# An antibody Fv against a Chloroflexota methylated-DNA--protein-cysteine methyltransferase

The surface that this antibody Fv covers on the methylated-DNA--protein-cysteine methyltransferase from Chloroflexota has two parts. A helical face, rich in glycine, alanine and serine, lies mostly under the light chain. Beside it, loops that offer charged side chains and exposed backbone lie under the heavy chain. Every structure and binding effect described here comes from computation, and none has been measured.

Target sequence: MGITFGTLTETPLGEISFYAGDNGLRRVAFTTLDVLKKTDDIEEIRPSLTGLETIGILLTELNEYLFGIRKSFSVKIDLTSIGEFQRQVLNMTAEIPYGQVRTYGELAKELGKPGASRAVGSALGSNPMPIVIPCHRVIGSDGGLRGYTDGIQTKAFLLSLEGHVVESGKVTKVLEH

Starting Fv: VH: QVQLQESGAEVMKPGASVKISCKATGYLIKYYDTEWVKQRPGHGLEWIGEIDPSSGETYYNEKFKGKATFTADTSSNTAYMQLSSLTSEDSAVYYCARDNFYFDYWGQGTTLTVSS VL: DIELTQSPATLSVTPGDSVSLSCRASQSVDNLLHWYQQKSHESPRLLIKYASDLESGIPSRFSGSGSGTDFTLSINSVETEDFGMYFCQQAFDYPVTFGGGTKLEIK

A model of the two together, with the target as the first chain:
């Protein structure tokens, strides 16, 4: 399988590394490229032509997003190795617009499982492509940030970038949409 | 360095109540749910429930509704579990744990002995 | 409730042996299955998250595999510090449940 890697070495969130294959973007991580390759036990045996195109698009789009210019991503994502429940959660999360938030309970209700807020949280915690799939836009019913696999400070930064006010671990500003 | 420090071992009589504390250092509890787990001798781990310390919202395993009550104090960075109407079946080790979508840090455990 | 069945209940091995521990869920939990180690008189320690992701600081001789209902924890070349209890846990649905555990002991 062909794999192409990319990195943004100097962002407000530190180094962001990612890789794509023949079916699109597969991974985004808040780490260095060397660490990502080791953690995922993955290397480029051969380049992917689709992967090269995907990485080129993401380099532009992610940079534009982090500087406040871009509000949505066009890069193709690959969820083919993701389980059915997690895929449903990630797909719903991908539809949350820039500058908006949803609660874990709201997503659980939309799945027809109103008591499954915890399973929704767990599925989001294993999100392979943070930012591009905006799991940071999912919060507690009181506005609380809850856990974030890549750190609460990262979640707070992303929410603030999108125009939310985050105080004492909660989203406190009501946005008109 | 994340650490959860539980209150010390307790010996209680049937019918009493006990309150177990779980003090966190190295993180703020308002950002993570706190989980409670029971382990009886020779038995596995049994999830009691969880609390979101920022809202006070709780979720209990049905088996422990009316037995366990969770509270939290974000200003002291401490979560609490109260067990009421104690019986010999409540004799166990009780753990608190931090929920980060998996239980990545655990308290050292609180041994509760209920005897007449 | 999602029931997790671990097998075998006990594994007796000599250091240097390689072993596999099984966890079977009563319904699919996708990859929302985690593994914990508990040594005698200690609290549980996270080993593997999301079925296959090794926790930071855990030796590479540990690995996990599976998805859906069937999961395996593997230890390649058991060391003396590995003896103890191993529990799987699902975080897919309420209530959170654990398997009954597998005891890894010296032969």
């Amino acid at each position: 399988m062909g794999i192409t890697f990319g990195t943004l070495t100097e962002t407000p969130l530190g180094e962001i590394s990612f890789y794509a294959g023949d079916n699109g973007l597969r991974r985004v991580a808040f780490t260095t490229l060397d660490v990502l390759k080791k953690t995922d036990d993955i290397e480029e045996i051969r380049p992917s032509l689709t992967g090269l195109e995907t990485i080129g698009i993401l380099l532009t789009e992610l940079n534009e997003y982090l500087f406040g210019i871009r509000k949505s991503f066009s890069v193709k994502i690959d969820l083919t190795s993701i389980g059915e429940f997690q895929r449903q959660v990630l797909n719903m999360t991908a539809e949350i617009p820039y500058g908006q938030v949803r609660t874990y309970g709201e997503l659980a209700k939309e799945l027809g499982k109103p008591g499954a807020s915890r399973a929704v949280g767990s599925a989001l915690g294993s999100n392979p492509m943070p930012i591009v799939i905006p799991c940071h836009r999912v919060i507690g019913s009181d506005g609380g940030l809850r856990g974030y696999t890549d750190g609460i400070q990262t979640k707070a930064f992303l929410l603030s970038l999108e125009g939310h006010v985050v105080e004492s671990g909660k989203v406190t500003k009501v946005l008109e949409h | 360095q994340v650490q959860l420090q539980e209150s010390g071992a307790e010996v209680m009589k049937p019918g009493a109540s006990v309150k177990i504390s779980c003090k966190a250092t190295g993180y703020l509890i308002k950002y993570y749910d706190t989980e409670w787990v029971k382990q009886r001798p020779g038995h596995g781990l049994e999830w009691i429930g969880e609390i979101d310390p920022s809202s006070g919202e709780t979720y209990y395993n049905e088996k422990f509704k009316g037995k366990a009550t969770f509270t939290a104090d974000t200003s002291s960075n401490t979560a609490y579990m109260q067990l009421s109407s104690l019986t010999s079946e409540d004799s166990a080790v009780y753990y608190c744990a931090r929920d980060n979508f998996y239980f990545d840090y655990w308290g050292q455990g609180t041994t509760l002995t209920v005897s007449s | 409730d999602i029931e997790l069945t671990q097998s075998p209940a006990t594994l007796s091995v000599t250091p240097g042996d390689s072993v596999s521990l099984s966890c079977r869920a009563s319904q699919s939990v996708d990859n929302l299955l985690h593994w914990y180690q508990q040594k005698s008189h200690e609290s549980p320690r996270l080993l593997i998250k999301y079925a296959s992701d090794l926790e930071s600081g855990i030796p590479s001789r540990f690995s996990g595999s599976g998805s859906g209902t069937d999961f395996t924890l593997s230890i390649n070349s058991v060391e003396t510090e590995d003896f103890g209890m191993y529990f799987c846990q699902q975080a897919f649905d309420y209530p959170v449940t654990f398997g009954g555990g597998t005891k890894l002991e010296i032969k």

Residues are numbered sequentially along each chain, without a standard antibody scheme. In the starting model, heavy-chain Glu35, Glu50 and Asp99 form salt bridges with target Arg118, while heavy-chain Asp33 and Asp52 pair with target Arg146. Each new design is made from the best design so far and compared with it.

## CDR-H1 at the strand and CDR-L1 on the helices

The first swap is heavy-chain Lys30Tyr, at a CDR-H1 lysine that rests against target Ser168. The design scores about level with the starting Fv, and the lysine stays. Tyrosine lies along target Ser168, Gly169 and Lys170 and hydrogen-bonds to the Ser168 backbone, while light-chain Phe92 gains a backbone hydrogen bond with target Ala119. These added contacts bring no evident benefit.

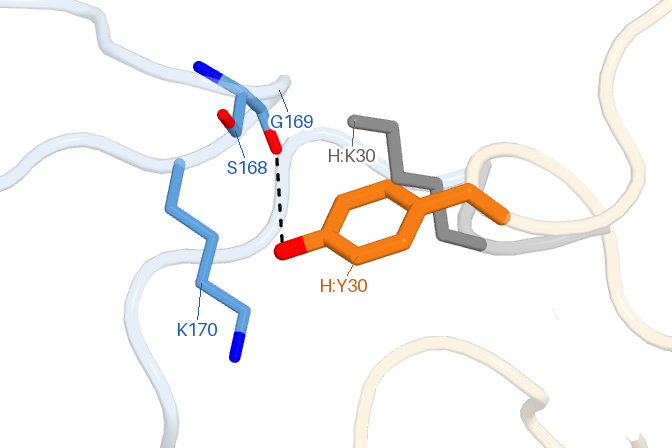
Heavy-chain Lys30Tyr, with the old side chain in gray, the new one in orange and target Ser168, Gly169 and Lys170 in blue. Here and below, any dashes link polar atoms that lie close in one sampled model; only those that persist from model to model count as bonds in the text.

Light-chain Leu32Phe changes a CDR-L1 leucine that leans on target Ser122. This design scores far above the starting Fv and becomes the best design so far. The ring keeps Ser122 and also reaches target Phe85, Ala119 and Ala123, and the backbones of light-chain Phe92 and target Ala119 form a hydrogen bond. Some packing is lost elsewhere, including that of heavy-chain Phe101 against target Ser122. The small helical residues probably leave a shallow nonpolar hollow beside Phe85, which a flat aromatic ring fills more fully than leucine.

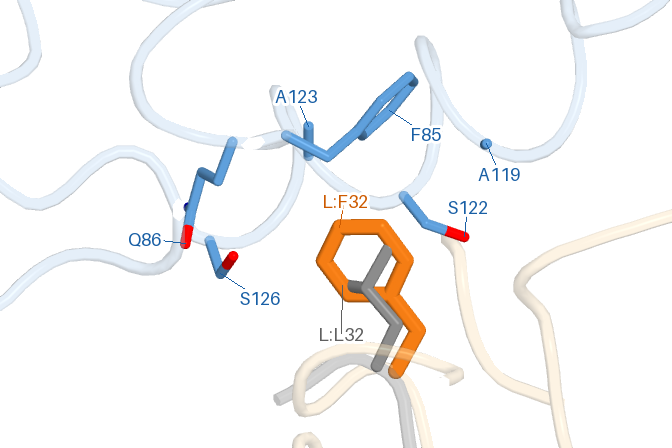
Light-chain Leu32Phe beside target Phe85, Ala119, Ser122 and Ala123.

## The heavy chain along the Arg146 loop

In heavy-chain Tyr31Phe + Glu57Ile, the original tyrosine touches target Ile152 and Gly169 and pairs its backbone with that of Gly147, while the CDR-H2 glutamate forms a salt bridge with target Arg146. Together the swaps are expected to reduce affinity greatly, and neither is kept. Phe31 preserves the packing but loses the backbone hydrogen bond, and Ile57 only grazes target Ser141. Lost polar contacts may explain the drop, though it cannot be assigned to either swap.

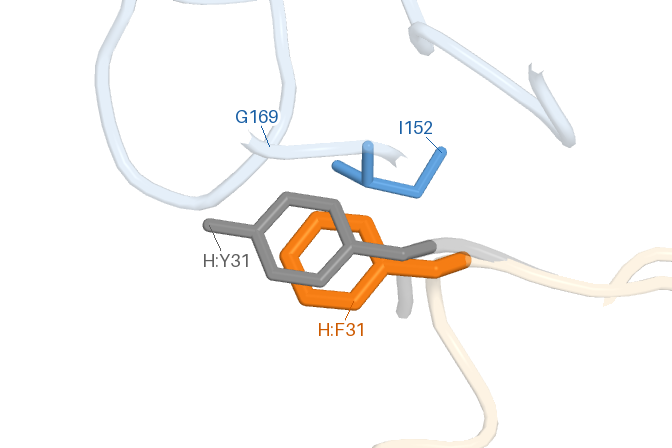
Heavy-chain Tyr31Phe with target Ile152 and Gly169.

Heavy-chain Tyr31Arg + Phe101Val replaces the same tyrosine along with a CDR-H3 phenylalanine that lies over target Gly121, Gly125, Gly147 and Tyr148. The result scores below the best design so far and is set aside. The Fv now docks differently: Arg31 sits against the like-charged target Arg27 and bonds to the backbone of target Ser126, while Val101 meets target Phe85, Ala119 and Ser122. Glycine-rich surfaces let rings approach closely, so removing both aromatics may take away support for the original orientation.

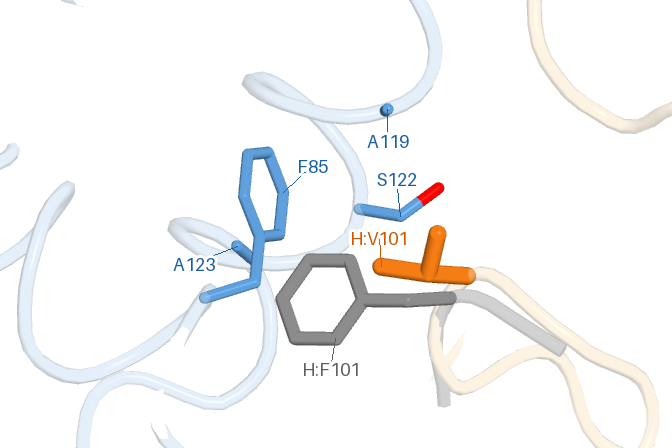
Heavy-chain Phe101Val, with the old binder laid onto the new pose, near target Phe85, Ala119, Ser122 and Ala123.

The next design is heavy-chain Asp52Tyr + light-chain Pro95Ser. The CDR-H2 aspartate pairs with target Arg146 but lies close to the negative charge of target Asp142, and the CDR-L3 proline has no lasting contact with the target. The pair is expected to enhance affinity, and both swaps are carried forward.

Tyr52 lies against target Gly144 and Arg146 and hydrogen-bonds to the backbones of Leu145 and Gly169, whereas Ser95 still makes no steady contact. Heavy-chain Ser54 shifts its hydrogen bond from target Asp142 to the backbone of target Ser168. Heavy-chain Ser55 now bonds to Asp142, and heavy-chain Glu57 comes close to that same acid. A neutral ring that engages the loop backbone plausibly outweighs the lost salt bridge, but this design alone does not separate the two swaps.

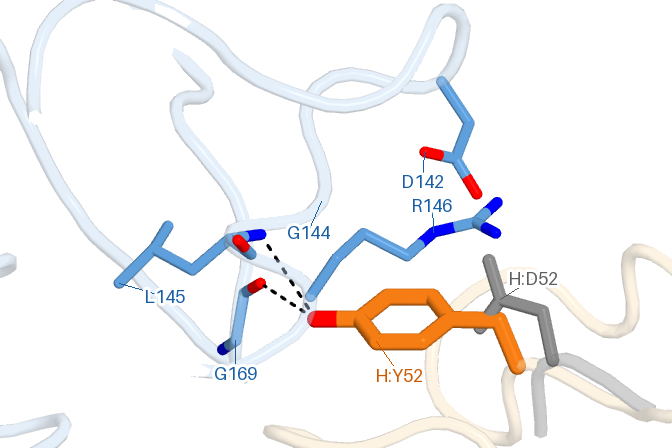
Heavy-chain Asp52Tyr among target Asp142, Gly144, Leu145, Arg146 and Gly169.

## The CDR-L1 rim

Light-chain Asn31Arg alters a residue that has no steady partner on the target. Predicted affinity is essentially unchanged, so the asparagine remains. The arginine only brushes target Gln86 and Ser126, and light-chain Tyr50 loses its hydrogen bond to the backbone of target Ser122. The long side chain probably stays mostly in solvent.

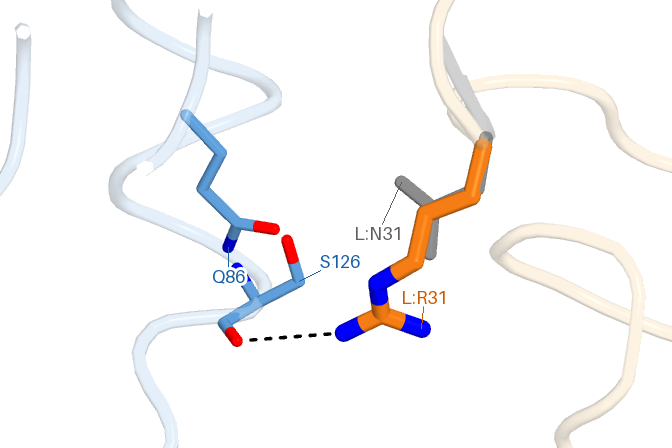
Light-chain Asn31Arg near target Gln86 and Ser126.

## CDR-H2 beside target Asp142

Heavy-chain Tyr52Ala removes the ring that contacts target Gly144, Leu145, Arg146 and Gly169. The design scores below the best design so far, and the tyrosine is retained. Alanine scarcely reaches target Asp142 and Arg146, and heavy-chain Ser54 turns from the Ser168 backbone back to Asp142. This single swap shows that the tyrosine matters in the model. Since alanine is also uncharged, the position seems to reward packing and hydrogen bonding beyond any relief of charge repulsion.

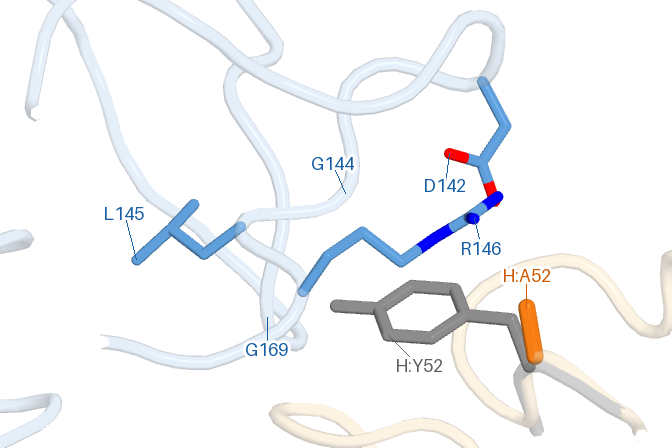
Heavy-chain Tyr52Ala with target Asp142, Gly144, Leu145, Arg146 and Gly169.

Heavy-chain Glu57Asn replaces the glutamate that bridges to target Arg146 while lying near target Asp142. The two designs score about alike, and Glu57 stays. Asparagine gives up the salt bridge and hydrogen-bonds to Asp142, and heavy-chain Tyr52 gains a bond to the Arg146 backbone. The lost attraction may be offset by the new bonds and the removal of a repulsion.

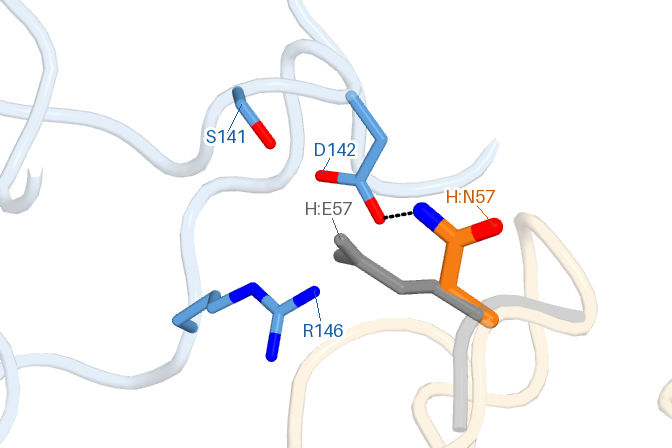
Heavy-chain Glu57Asn beside target Ser141, Asp142 and Arg146.

## The CDR-H2 serines and the light-chain aromatics

Heavy-chain Ser55Thr + light-chain Phe32Gly changes the serine bonded to target Asp142 and the ring seated among target Phe85, Ala119, Ser122 and Ala123. This combination scores far below the best design so far and is dropped. No reliable model of the complex emerges, so new contacts cannot be described. Emptying the helical hollow is a likely cause, given the earlier gain from phenylalanine there, although the threonine may contribute.

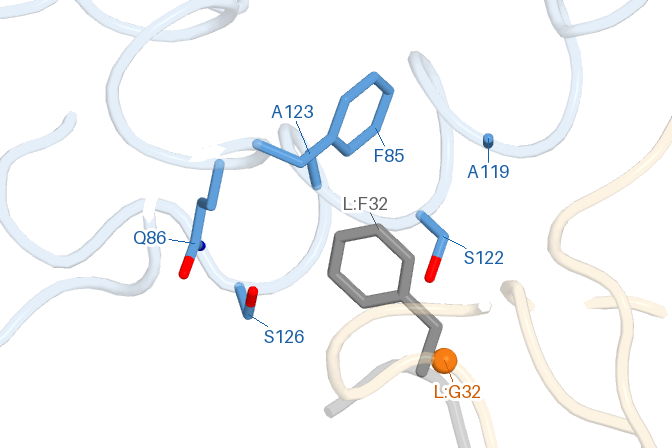
Light-chain Phe32Gly with target Phe85, Ala119, Ser122 and Ala123.

In heavy-chain Ser54Pro + light-chain Tyr94Phe, the original serine bonds to the backbone of target Ser168, and the CDR-L3 tyrosine holds target Arg118 through packing and a backbone hydrogen bond. The swaps are expected to reduce affinity and are not adopted. Pro54 loses the Ser168 bond and hardly meets target Lys170. Phe94 keeps the bond to Arg118 but now rests against target Gly115 and Ser117. Proline cannot donate a hydrogen bond and restricts the loop, which may be the cost, but the shifted ring could also be responsible.

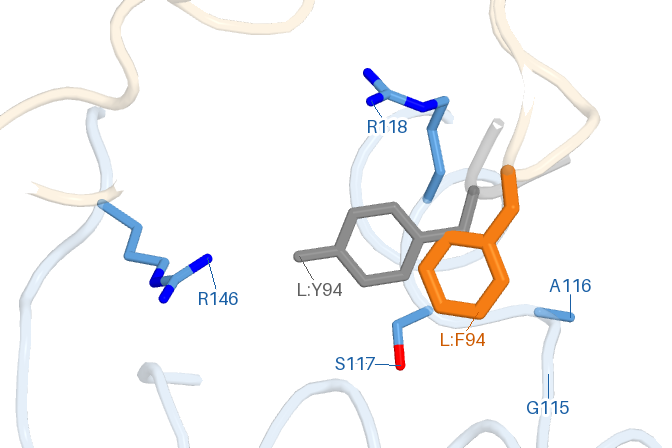
Light-chain Tyr94Phe near target Gly115, Ser117 and Arg118.

## Around target Ser168 and Gly147

Heavy-chain Lys30Asn returns to the lysine resting on target Ser168. The design scores above the best design so far and takes its place. Asparagine touches the same serine, while heavy-chain Tyr52 gains a hydrogen bond to the backbone of target Arg146 and heavy-chain Ser54 settles against target Lys170. The direct contact does not explain the gain. A shorter side chain may let the neighbouring loop fit more closely.

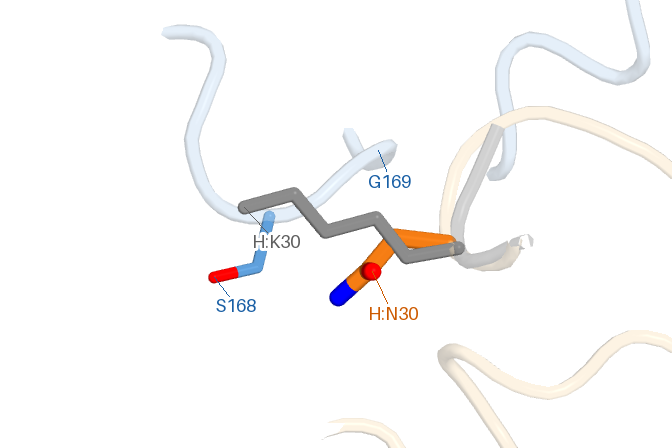
Heavy-chain Lys30Asn beside target Ser168 and Gly169.

Heavy-chain Tyr32Arg + Tyr102Leu exchanges a CDR-H1 tyrosine lying on target Gly147 and Ile152 and a CDR-H3 tyrosine that just reaches target Thr149. The pair is expected to reduce affinity sharply, so both tyrosines stay. The Fv cannot be placed on the target with confidence. A charged arginine may be ill suited to the glycine and isoleucine patch, but Tyr102 could also help shape its own loop.

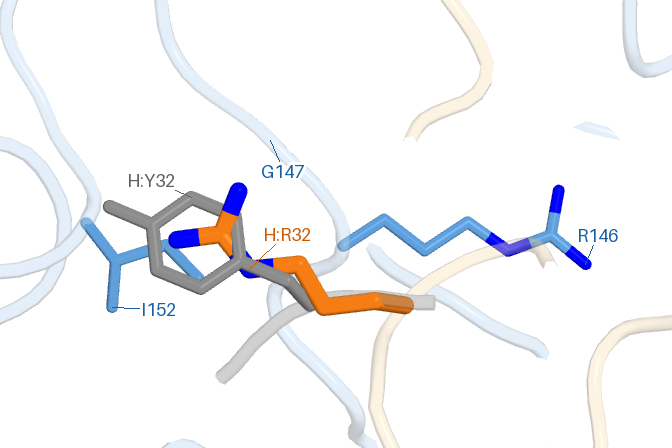
Heavy-chain Tyr32Arg with target Arg146, Gly147 and Ile152.

Heavy-chain Ser54Asn + light-chain Ala91Gly alters the serine that contacts target Ser168 and Lys170 and a CDR-L3 alanine whose backbone bonds to target Ser122. It scores far below the best design so far and is discarded. Both positions keep their hydrogen bonds, but the Lys170 contact goes. Heavy-chain Asn30 and Tyr31 lose their packing against target Ser168 and Leu145 respectively, and heavy-chain Tyr52 loses its bond to the Arg146 backbone, although new contacts appear at target Asp142 and Gln86. These modest shifts do not fully explain so large a drop. Added bulk at position 54 or a more flexible backbone at position 91 might be involved.

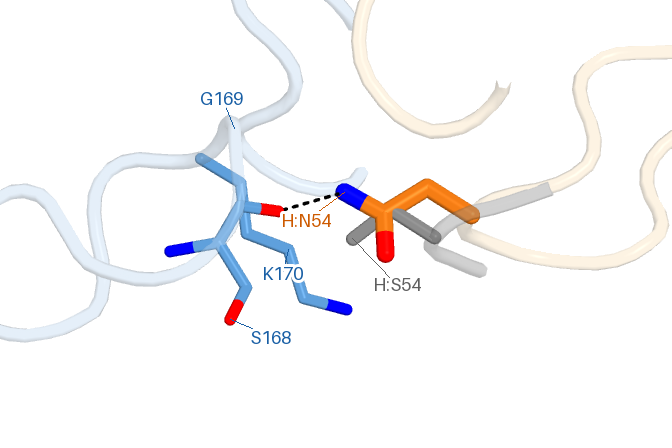
Heavy-chain Ser54Asn near target Ser168, Gly169 and Lys170.

Heavy-chain Tyr31Gln replaces the ring that now lies among target Leu145, Ile152 and Gly169, at a position whose backbone pairs with target Gly147. The swap is expected to reduce affinity, and the tyrosine is kept. Glutamine retains the Gly147 bond and the Ile152 contact and adds a backbone bond with target Arg146, but leaves Leu145 and Gly169. Nearby hydrogen bonds rearrange, with heavy-chain Tyr52 releasing target Gly169 and heavy-chain Ser54 releasing target Ser168. New polar contacts apparently cannot replace the broad packing of the tyrosine.

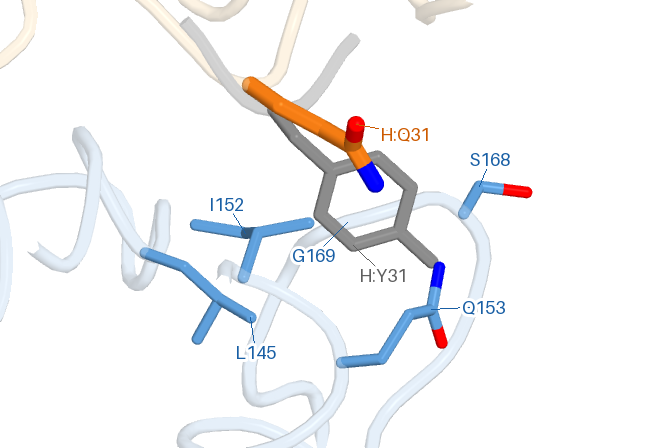
Heavy-chain Tyr31Gln among target Leu145, Ile152, Ser168 and Gly169.

## The whole interface

The best design overall carries heavy-chain Lys30Asn + Asp52Tyr and light-chain Leu32Phe + Pro95Ser. It scores far above the starting Fv, and its interface is modelled with confidence.

Final Fv: VH: QVQLQESGAEVMKPGASVKISCKATGYLINYYDTEWVKQRPGHGLEWIGEIYPSSGETYYNEKFKGKATFTADTSSNTAYMQLSSLTSEDSAVYYCARDNFYFDYWGQGTTLTVSS VL: DIELTQSPATLSVTPGDSVSLSCRASQSVDNFLHWYQQKSHESPRLLIKYASDLESGIPSRFSGSGSGTDFTLSINSVETEDFGMYFCQQAFDYSVTFGGGTKLEIK

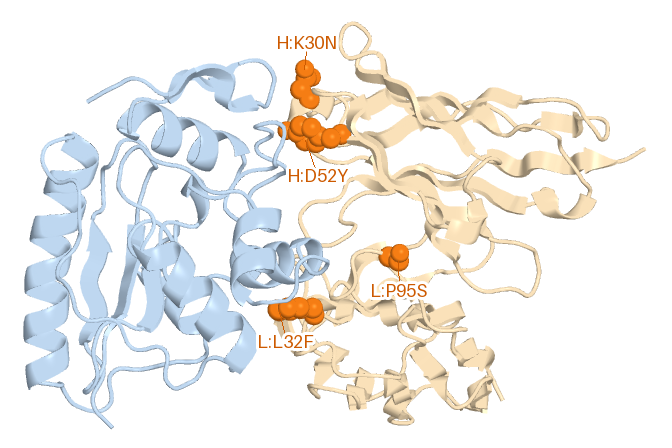
The final complex, with the target in pale blue, the binder in pale orange and the side chains that differ from the start as orange spheres.

The predictions favor aromatic rings laid against this target's small residues and exposed backbone. Single swaps support phenylalanine at light-chain 32, beside target Phe85 and Ala119, tyrosine at heavy-chain 52, along the Arg146 loop, and tyrosine at heavy-chain 31, against target Leu145 and Ile152. At heavy-chain 30 they prefer a compact asparagine to lysine, whereas tyrosine brings no gain.

They also favor keeping heavy-chain Tyr32, Ser54 and Phe101 and light-chain Ala91 and Tyr94, though that evidence comes only from paired swaps. Heavy-chain Asp33, Glu50 and Asp99 meet the target's arginines in both the starting and final models, but their importance is untested. Heavy-chain 57 tolerates asparagine, light-chain 31 tolerates arginine, and the role of light-chain Ser95 is unresolved.

By these predictions, the main thing to avoid is trading an interface ring for a small, polar or charged side chain, and extra contacts at the rim should not be assumed to enhance affinity.